Reading a designed binder against a phosphopantetheinyl transferase, one mutation at a time

The target is the 4'-phosphopantetheinyl transferase from *Alkalibaculum bacchi*, or possibly one domain of it. Enzymes of this family move the phosphopantetheine arm of coenzyme A onto carrier proteins. The binder is a 77-residue miniprotein. Both sequences are numbered from 1 along the chain shown.

Target sequence: MIYRYLLPNIAEKLGARQYHLLGEKLLSLALYEEKGIVYEREDIVKNQWGKPRLKKHLHIHYNITHSNNLLMCAIADVDVGIDVEKIREFNYCAALKVCSGDELYCINNGADKDRAFFKYWTLKESYVKAIGTGISYSMKEVNFIIESNEKIYCNKSNCSFRIIEDSKDYIAAICLINY

Starting design: MTVKEFQKEVLEEFSDIIKEFFEKYDGKPYKYYLTYSKEDEYGDKILGLGEPAKNEEDYLKKKKKYEEEGYKVERVL

Co-folded model of the target and the binder:
Amino acid sequence: MIYRYLLPNIAEKLGARQYHLLGEKLLSLALYEEKGIVYEREDIVKNQWGKPRLKKHLHIHYNITHSNNLLMCAIADVDVGIDVEKIREFNYCAALKVCSGDELYCINNGADKDRAFFKYWTLKESYVKAIGTGISYSMKEVNFIIESNEKIYCNKSNCSFRIIEDSKDYIAAICLINY
Amino acid sequence: MTVKEFQKEVLEEFSDIIKEFFEKYDGKPYKYYLTYSKEDEYGDKILGLGEPAKNEEDYLKKKKKYEEEGYKVERVL
Repeated sequence: MIYRYLLPNIAEKLGARQYHLLGEKLLSLALYEEKGIVYEREDIVKNQWGKPRLKKHLHIHYNITHSNNLLMCAIADVDVGIDVEKIREFNYCAALKVCSGDELYCINNGADKDRAFFKYWTLKESYVKAIGTGISYSMKEVNFIIESNEKIYCNKSNCSFRIIEDSKDYIAAICLINY
Repeated sequence: MTVKEFQKEVLEEFSDIIKEFFEKYDGKPYKYYLTYSKEDEYGDKILGLGEPAKNEEDYLKKKKKYEEEGYKVERVL
């Protein structure tokens, strides 16, 4: 289950604190609507890599992401990662660091190179967030073949992926890992 | 919390930022803050806070635009 919240164009006024508070409010809404759960802020615990969980509801997995005026919260019964990016001129040095040769070929030969890059970027980020080990993982090691937003092949087992946002301004991807 | 409670809390929590962003016309506050929501084909929730409307005519124009995109529209004020 995915919750999206769209703000008017105020991103330049928001800092990390405001995004964190908005994310917690969106999580609170999603948990109540989907599970009937009301939680206290003290119920949030983090693993050694900073991935949060609910200590009283460890069977519920969630992940939160934002970019500019779009916030997203995913809740699942398995490990979940979600990532959203506002489409912009992509950094080619970043693409060299995180994309395989085949992925770079697809980006460079696409009609919309920025959109193509952010499809790969959000897929890779969603995987890293789903495994919950953050800085210890190289994004170049997870690779994709994108046939469509709903038909995506990955070199990692027990994972499913979908591009959940492919609008004028945003790309977003979700990863579910069922061990 | 409910969707209505969530939208109210967002407006209240960020009221100074939101008002500063929208109060650009002679310092006068807008009359109507719009919220909108729908479910997509996967049952996922899409919620938003729209730009405030200056008057009832502007509200109805903005409401119609969101409704054409499949949103339910409510005003907070």

The starting binder met the target in two ways. Its first helix lay against target helices, with Phe6, Val10 and Phe14 touching a largely greasy surface that included target Leu22, Leu26 and Leu29. Along the same helix, Glu9 and Glu20 formed salt bridges with target Lys25 and Lys13, and Phe21 and Phe22 reached the target loop at Pro8, Asn9 and Ile10. The second contact was a binder strand, where the backbones of Lys45, Leu47 and Leu49 hydrogen-bonded with the target's first strand at Ile2, Arg4 and Leu6. Beside them, the Asp44 side chain hydrogen-bonded to the backbone of target Ile2.

The structures and the outcomes below are all computed; no experiment has tested any of these effects. Each step is compared with the template, meaning the best-ranked design up to that point.

Step 1 was F21W, and it is predicted to bind more tightly, so Trp21 entered the template. Position 21 is near the end of the first helix. Phe21 had touched target Asn9 and Ile10, whereas Trp21 spread over Leu7, Pro8, Ile10, Ala11, Glu12 and Leu14. The larger aromatic surface may have helped, even though binder Gln7 lost its hydrogen bond to target Tyr5.

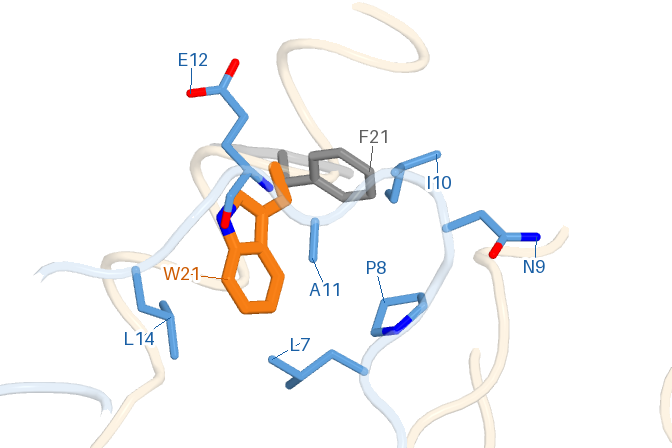
Close-up of F21W, with the old side chain in gray, the new one in orange, and target residues Leu7, Pro8, Asn9, Ile10, Ala11, Glu12 and Leu14 in blue. The close-ups each come from a single predicted structure, whose polar contacts are dashed; the discussion ignores those that don't recur across predictions.

Step 2 was L47F. It ranked worse than the template and was dropped. Residue 47 is in the middle of the binder's pairing strand, and its backbone bonds to target Arg4 and Leu6 survived. Phe47 even touched more of the target, adding Arg4 and Leu26 to Tyr5 and Leu29. Meanwhile Trp21 lost several of its loop contacts, so the bulkier ring may have disturbed its surroundings.

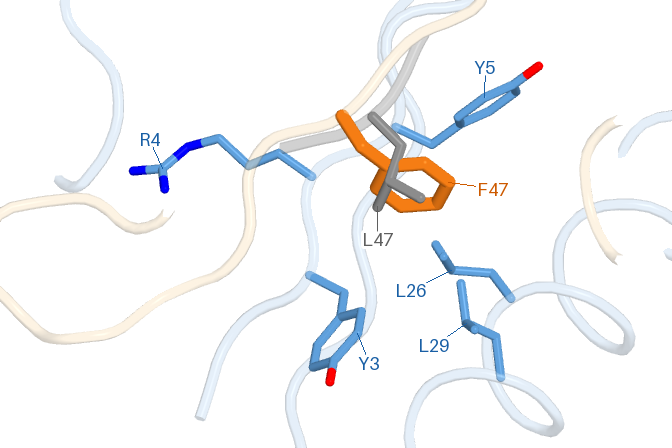
Close-up of L47F, with target residues Tyr3, Arg4, Tyr5, Leu26 and Leu29.

Step 3 paired K45H with L49M, and the modelled interaction got much weaker; the template stood. Both residues belong to the stretch that pairs with the target strand, and both kept their backbone bonds. His45 gained hydrogen bonds to target Tyr3 and Glu34, while Met49 still touched Pro8. Binder Glu51, however, lost its hydrogen bond to the backbone of target Asn9. The local contacts do not explain so large a drop, and the two mutations cannot be separated.

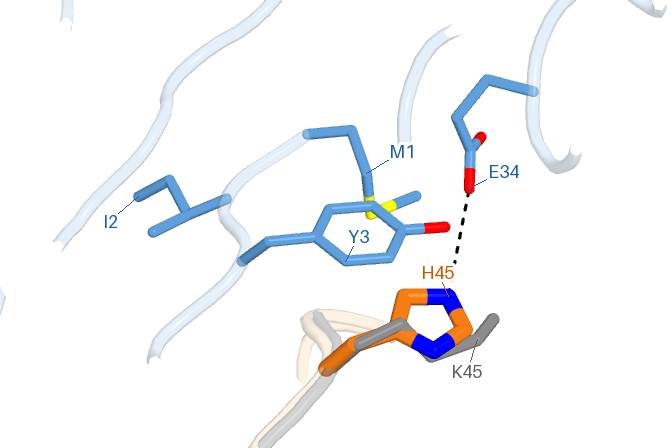
Close-up of K45H, with target residues Met1, Ile2, Tyr3 and Glu34.

Step 4 was G50V, a far poorer predicted binder than the template, which was kept. Gly50 sits in the loop after the pairing strand and made only marginal contact with target Pro8, as did Val50. The change showed next door, where Glu51 lost its contacts with Pro8 and Asn9, including the hydrogen bond to the Asn9 backbone. Valine is bulkier and less flexible than glycine, which may have shifted this loop.

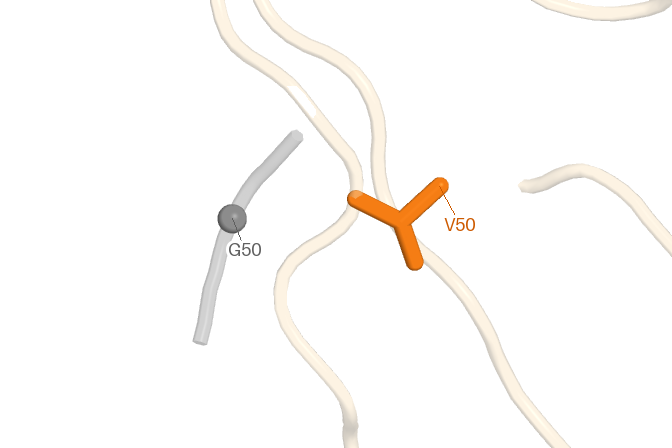
G50V, with the old binder laid onto the new pose; no target residue is close enough to be drawn.

Step 5 combined W21Y with Y30F. The pair came out ahead in the prediction, and both mutations joined the template. Tyr21 covered less of the loop than Trp21 had, touching Pro8, Asn9 and Ile10, so broad coverage cannot be all that matters here. Gln7 regained its hydrogen bond to target Tyr5, and Val3 now met Leu29. Residue 30 lies in a binder loop with no steady target contact before or after. How much each mutation contributed is unknown.

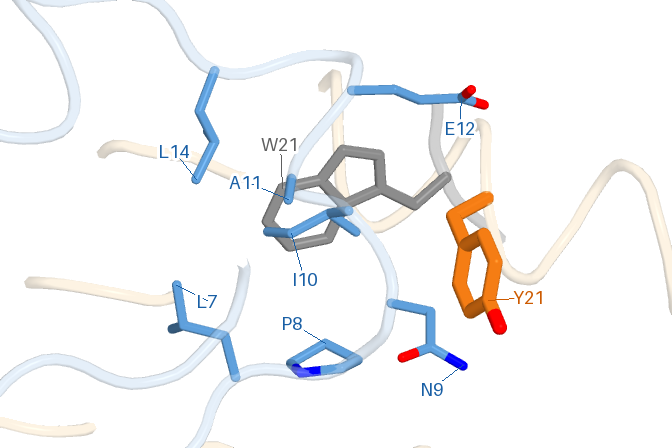
Close-up of W21Y, with target residues Leu7, Pro8, Asn9, Ile10, Ala11, Glu12 and Leu14.

Step 6 joined F14M to L47F and ranked far worse, leaving the template unchanged. Phe14, midway along the first helix, had been nestled among target Leu14, Gln18, Leu21 and Leu22. Met14 turned instead to Pro8, Ile10 and Ala11. Phe47 again gained contacts, with Tyr3, Arg4, Leu26 and Leu29. Losing the aromatic ring from the leucine-rich site may have hurt, but the pairing leaves the blame undivided.

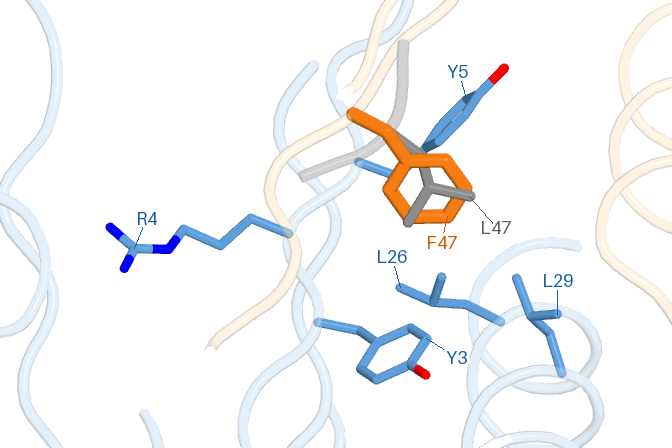
Close-up of L47F from the F14M/L47F pair, with target residues Tyr3, Arg4, Tyr5, Leu26 and Leu29.

Step 7 was L47F by itself on the current template, and it is predicted to bind much more weakly; it was not kept. As in step 2, the backbone bonds held and the ring reached Arg4, Leu26 and Leu29 as well as Tyr5. Yet neighbors let go: Val10 left Tyr5, Asp44 left Met1 and Leu49 left Leu7. The extra bulk may cost more in the surrounding fit than it earns in contact.

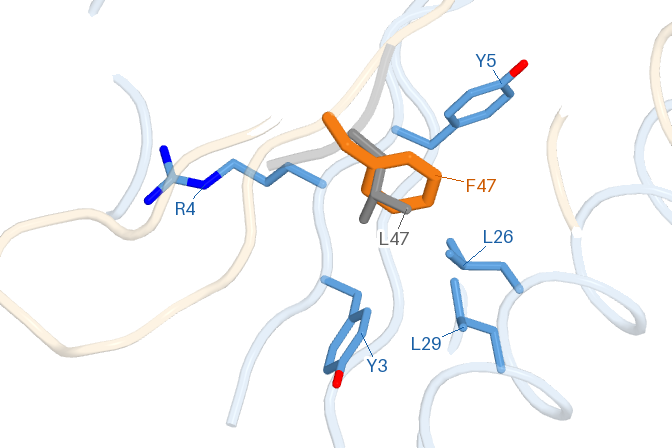
Close-up of L47F alone, with target residues Tyr3, Arg4, Tyr5, Leu26 and Leu29.

Step 8 put Y36R together with L47F. It fell far behind in the prediction, and the template stayed. Tyr36, on the binder's first strand, had only grazed target Leu6, and Arg36 made no steady contact. Lys45 picked up a salt bridge with Glu33, while Gln7 and Val10 lost touch with Tyr5. Since L47F alone had already ranked far worse, the effect of Y36R remains unclear.

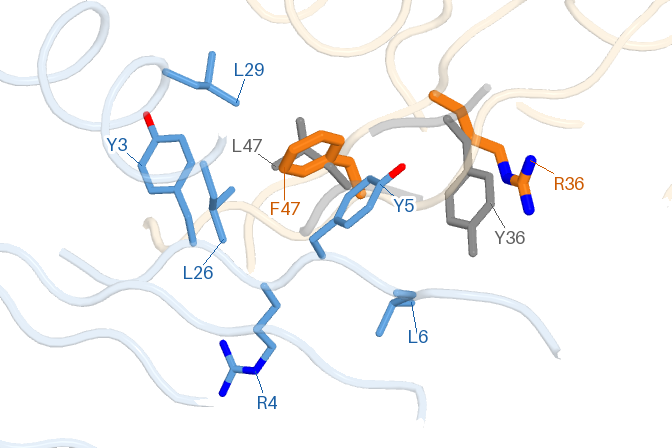
Close-up of Y36R/L47F, with target residues Tyr3, Arg4, Tyr5, Leu6, Leu26 and Leu29.

Step 9 was Q7K/T35A, which ranked far worse than the template and was set aside. Gln7, on the first helix, had hydrogen-bonded to target Tyr5; Thr35, on the first strand, had no steady contact with the target. The model did not place the mutated binder reliably, so its new contacts cannot be read, nor can the two changes be told apart.

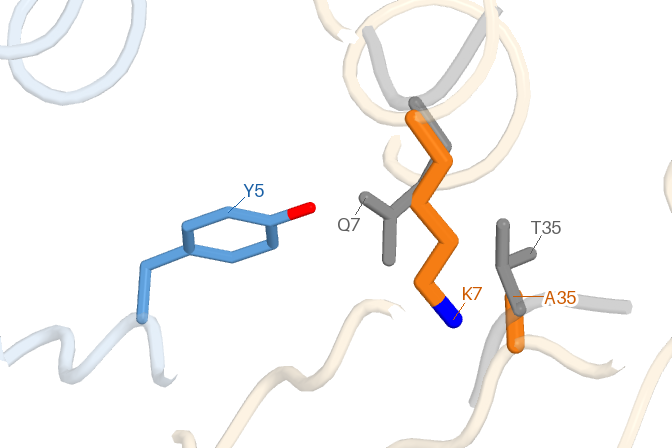
Close-up of Q7K/T35A, with target residue Tyr5.

Step 10 was F6Y, a poorer predicted binder than the template, which was retained. Residue 6 is near the start of the first helix, and Tyr6 touched the same four target residues as Phe6: Tyr5, Lys25, Leu26 and Leu29. What it added was a polar hydroxyl, which may be unwelcome in a mostly greasy site. Small contacts by Val3 and Asp44 were also lost.

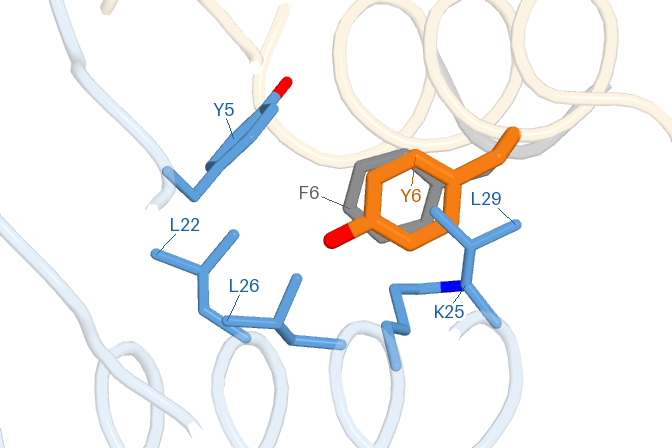
Close-up of F6Y, with target residues Tyr5, Leu22, Lys25, Leu26 and Leu29.

Step 11 combined Q7K with L47F, and the modelled interaction became far weaker; the template was unchanged. Lys7 made no steady contact, so the hydrogen bond to target Tyr5 was gone. Phe47 touched Tyr3, Tyr5 and Leu29. The binder's first two residues gained contacts with target Ser28 and Tyr32, without rescuing the ranking. L47F had done badly alone, so Q7K's share is uncertain.

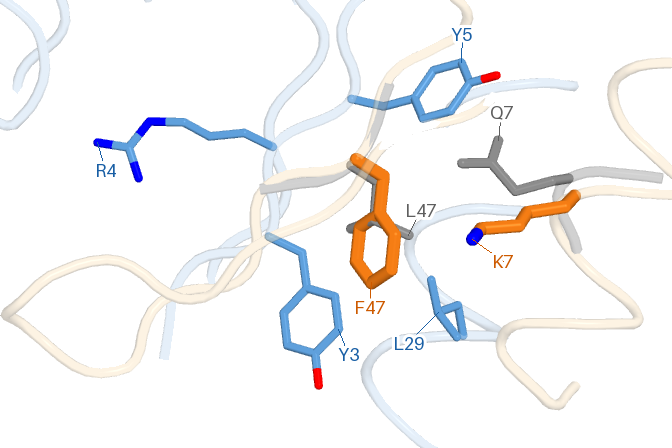
Close-up of Q7K/L47F, with target residues Tyr3, Arg4, Tyr5 and Leu29.

Step 12 was M1Q, and its predicted binding was about the same as the template's, so the template was kept. Met1, at the loose front end of the binder, had lightly brushed target Lys25, Ser28, Leu29 and Tyr32. Gln1 brushed only Tyr32. With so little contact to begin with, there was probably little to lose.

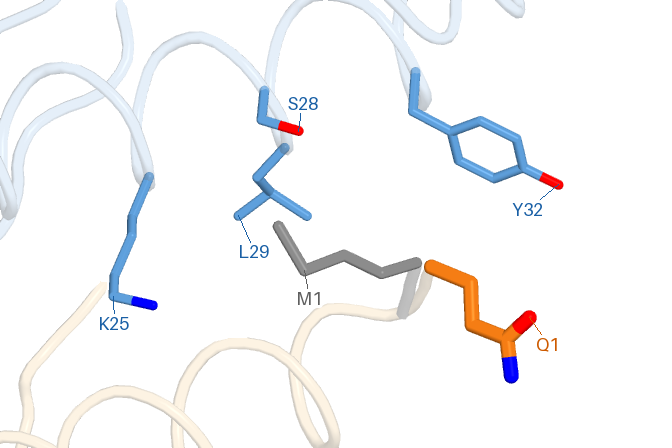
Close-up of M1Q, with target residues Lys25, Ser28, Leu29 and Tyr32.

Step 13 brought Q7K together with I18V, and it came out far behind in the prediction; neither was kept. Lys7 again lacked the Tyr5 hydrogen bond, a plausible part of the loss. Ile18, farther along the helix, had made slight contact with target Ile10, and the smaller Val18 made none that lasted. Tyr21, Phe22 and Leu49 each lost a loop contact too, and the pair cannot be untangled.

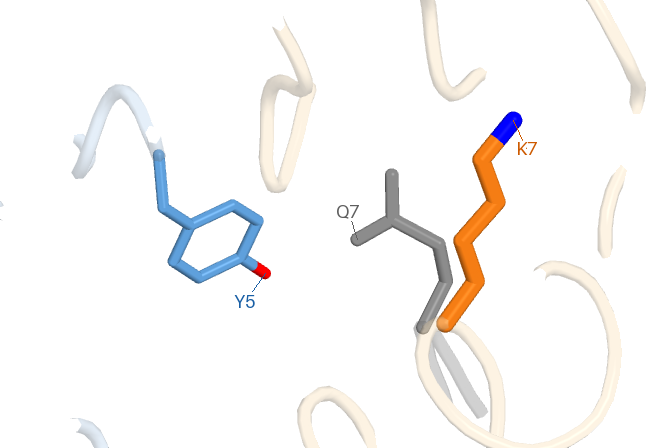
Close-up of Q7K from the Q7K/I18V pair, with target residue Tyr5.

Step 14 was D44P. It is predicted to bind far more weakly, and the template held. Asp44 opens the pairing strand, and its side chain had hydrogen-bonded to the backbone of target Ile2. Proline's side chain cannot form such a bond, which probably contributed. Pro44 touched Tyr3 and made a backbone bond with Arg4 instead, while Ile17, Tyr21 and Phe22 each lost a contact elsewhere.

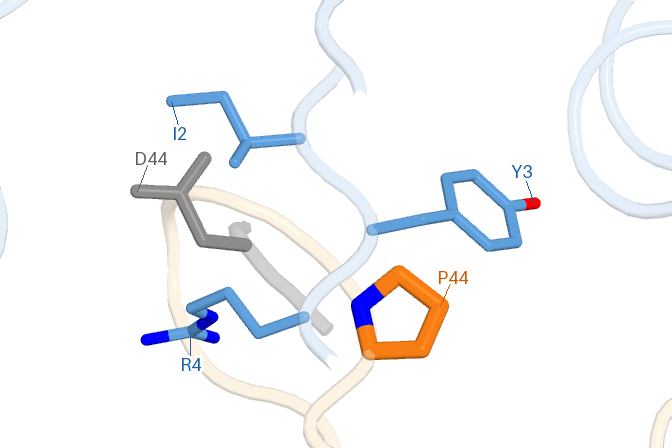
Close-up of D44P, with the old binder laid onto the new pose and target residues Ile2, Tyr3 and Arg4.

Step 15 paired F14L with L49Y and ranked far worse, so the template carried on. Leu14 kept only target Leu14, giving up Gln18, Leu21 and Leu22; being smaller than phenylalanine, it may fill the site less well. Tyr49 kept the same partners as Leu49, namely Tyr5, Leu7 and Pro8, plus the backbone bond with Leu6. The contacts point toward position 14, but the pairing prevents a firm verdict.

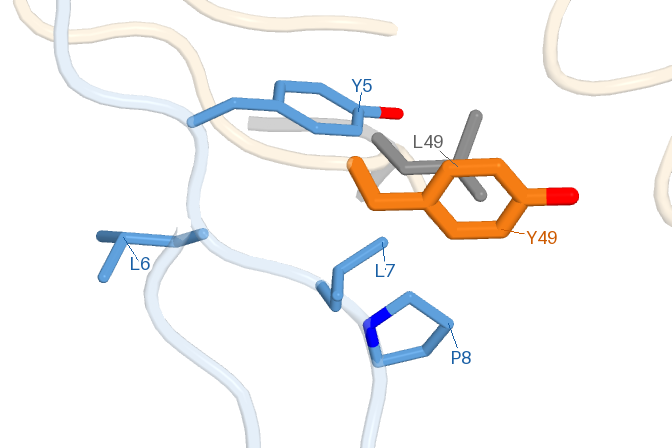
Close-up of L49Y from the F14L/L49Y pair, with target residues Tyr5, Leu6, Leu7 and Pro8.

Step 16 was F14R, a much poorer predicted binder, and the template remained in place. Arg14 touched only target Leu14. Glu13 gained a salt bridge with Lys25, but that did not make up the difference. A charged side chain is likely a poor match for a site lined mostly by leucines.

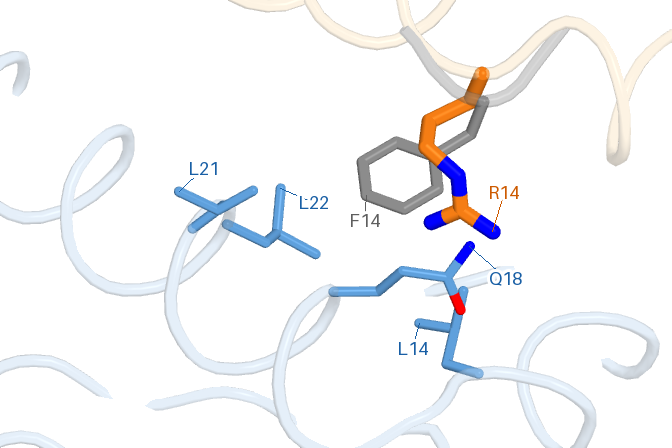
Close-up of F14R, with target residues Leu14, Gln18, Leu21 and Leu22.

Step 17 was Y21R/G48F, and the prediction barely moved; the template was kept. Arg21 still touched Asn9 and Ile10, and its side chain hydrogen-bonded to the backbone of target Pro8. Phe48, on the pairing strand, met Leu6 more fully than Gly48 had. The new contacts may simply have replaced the old ones, though opposing effects could also be hidden in the pair.

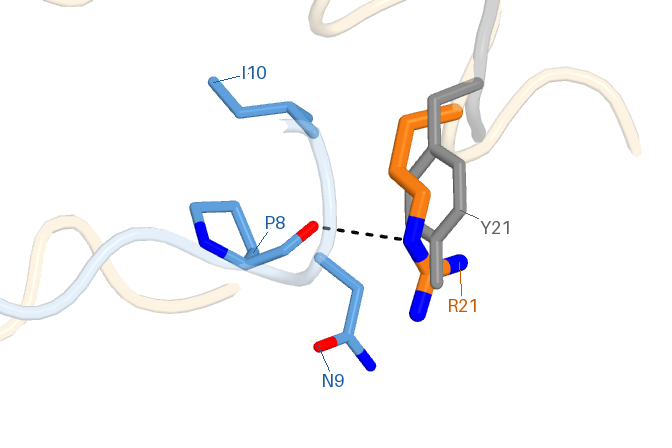
Close-up of Y21R from the Y21R/G48F pair, with target residues Pro8, Asn9 and Ile10.

Step 18 combined I18E with K45R. The pair ranked far worse than the template and was not carried forward. Arg45 kept the backbone bonds with Ile2 and Arg4 and added a salt bridge with target Glu33, so its own contacts do not explain the loss. Glu18 lost the slight contact with Ile10, and placing a charge near that greasy residue may have hurt. The two effects were not separated.

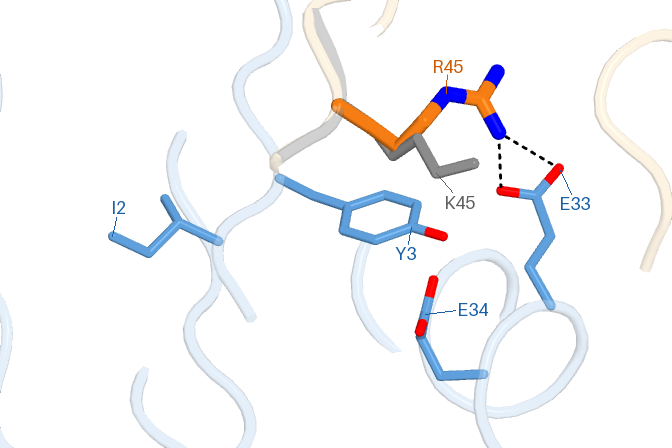
Close-up of K45R from the I18E/K45R pair, with target residues Ile2, Tyr3, Glu33 and Glu34.

The best design overall was therefore the template set in step 5. It differs from the start by F21Y and Y30F, and it is predicted to bind far more tightly than the starting design.

Final design: MTVKEFQKEVLEEFSDIIKEYFEKYDGKPFKYYLTYSKEDEYGDKILGLGEPAKNEEDYLKKKKKYEEEGYKVERVL

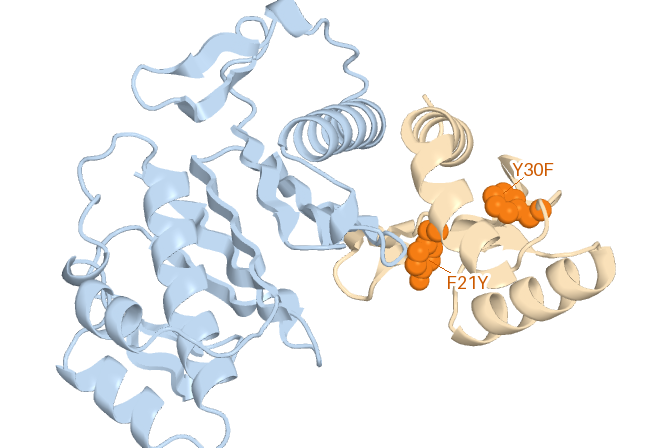
The whole final complex, with the target in pale blue, the binder in pale orange, and the side chains that differ from the start, Tyr21 and Phe30, as orange spheres.

What does this target want from a binder? The predictions favor a greasy, aromatic helix face against its leucine-rich helices. Phenylalanine was preferred at position 6, where even an added hydroxyl ranked worse. It was also preferred at 14, where arginine alone did badly, and methionine and leucine did badly in pairs. Beside that face, Gln7 and its hydrogen bond to target Tyr5 look worth keeping, although lysine there was only tried alongside other mutations.

On the pairing strand, the predictions favor leucine over phenylalanine at 47, an aspartate at 44 that can bond to the backbone of target Ile2, and glycine rather than valine at 50. Lys45 is best left alone for now, since both replacements came in losing pairs. Position 21, facing the target's Pro8 to Ile10 loop, was more forgiving: tryptophan improved on phenylalanine, tyrosine did well alongside Y30F, and arginine held level alongside G48F. Position 1 seems to matter little.

The things to avoid are charge among the leucines, bulk at 47, and counting contacts as proof of a better fit, because L47F gained them and still ranked worse each time.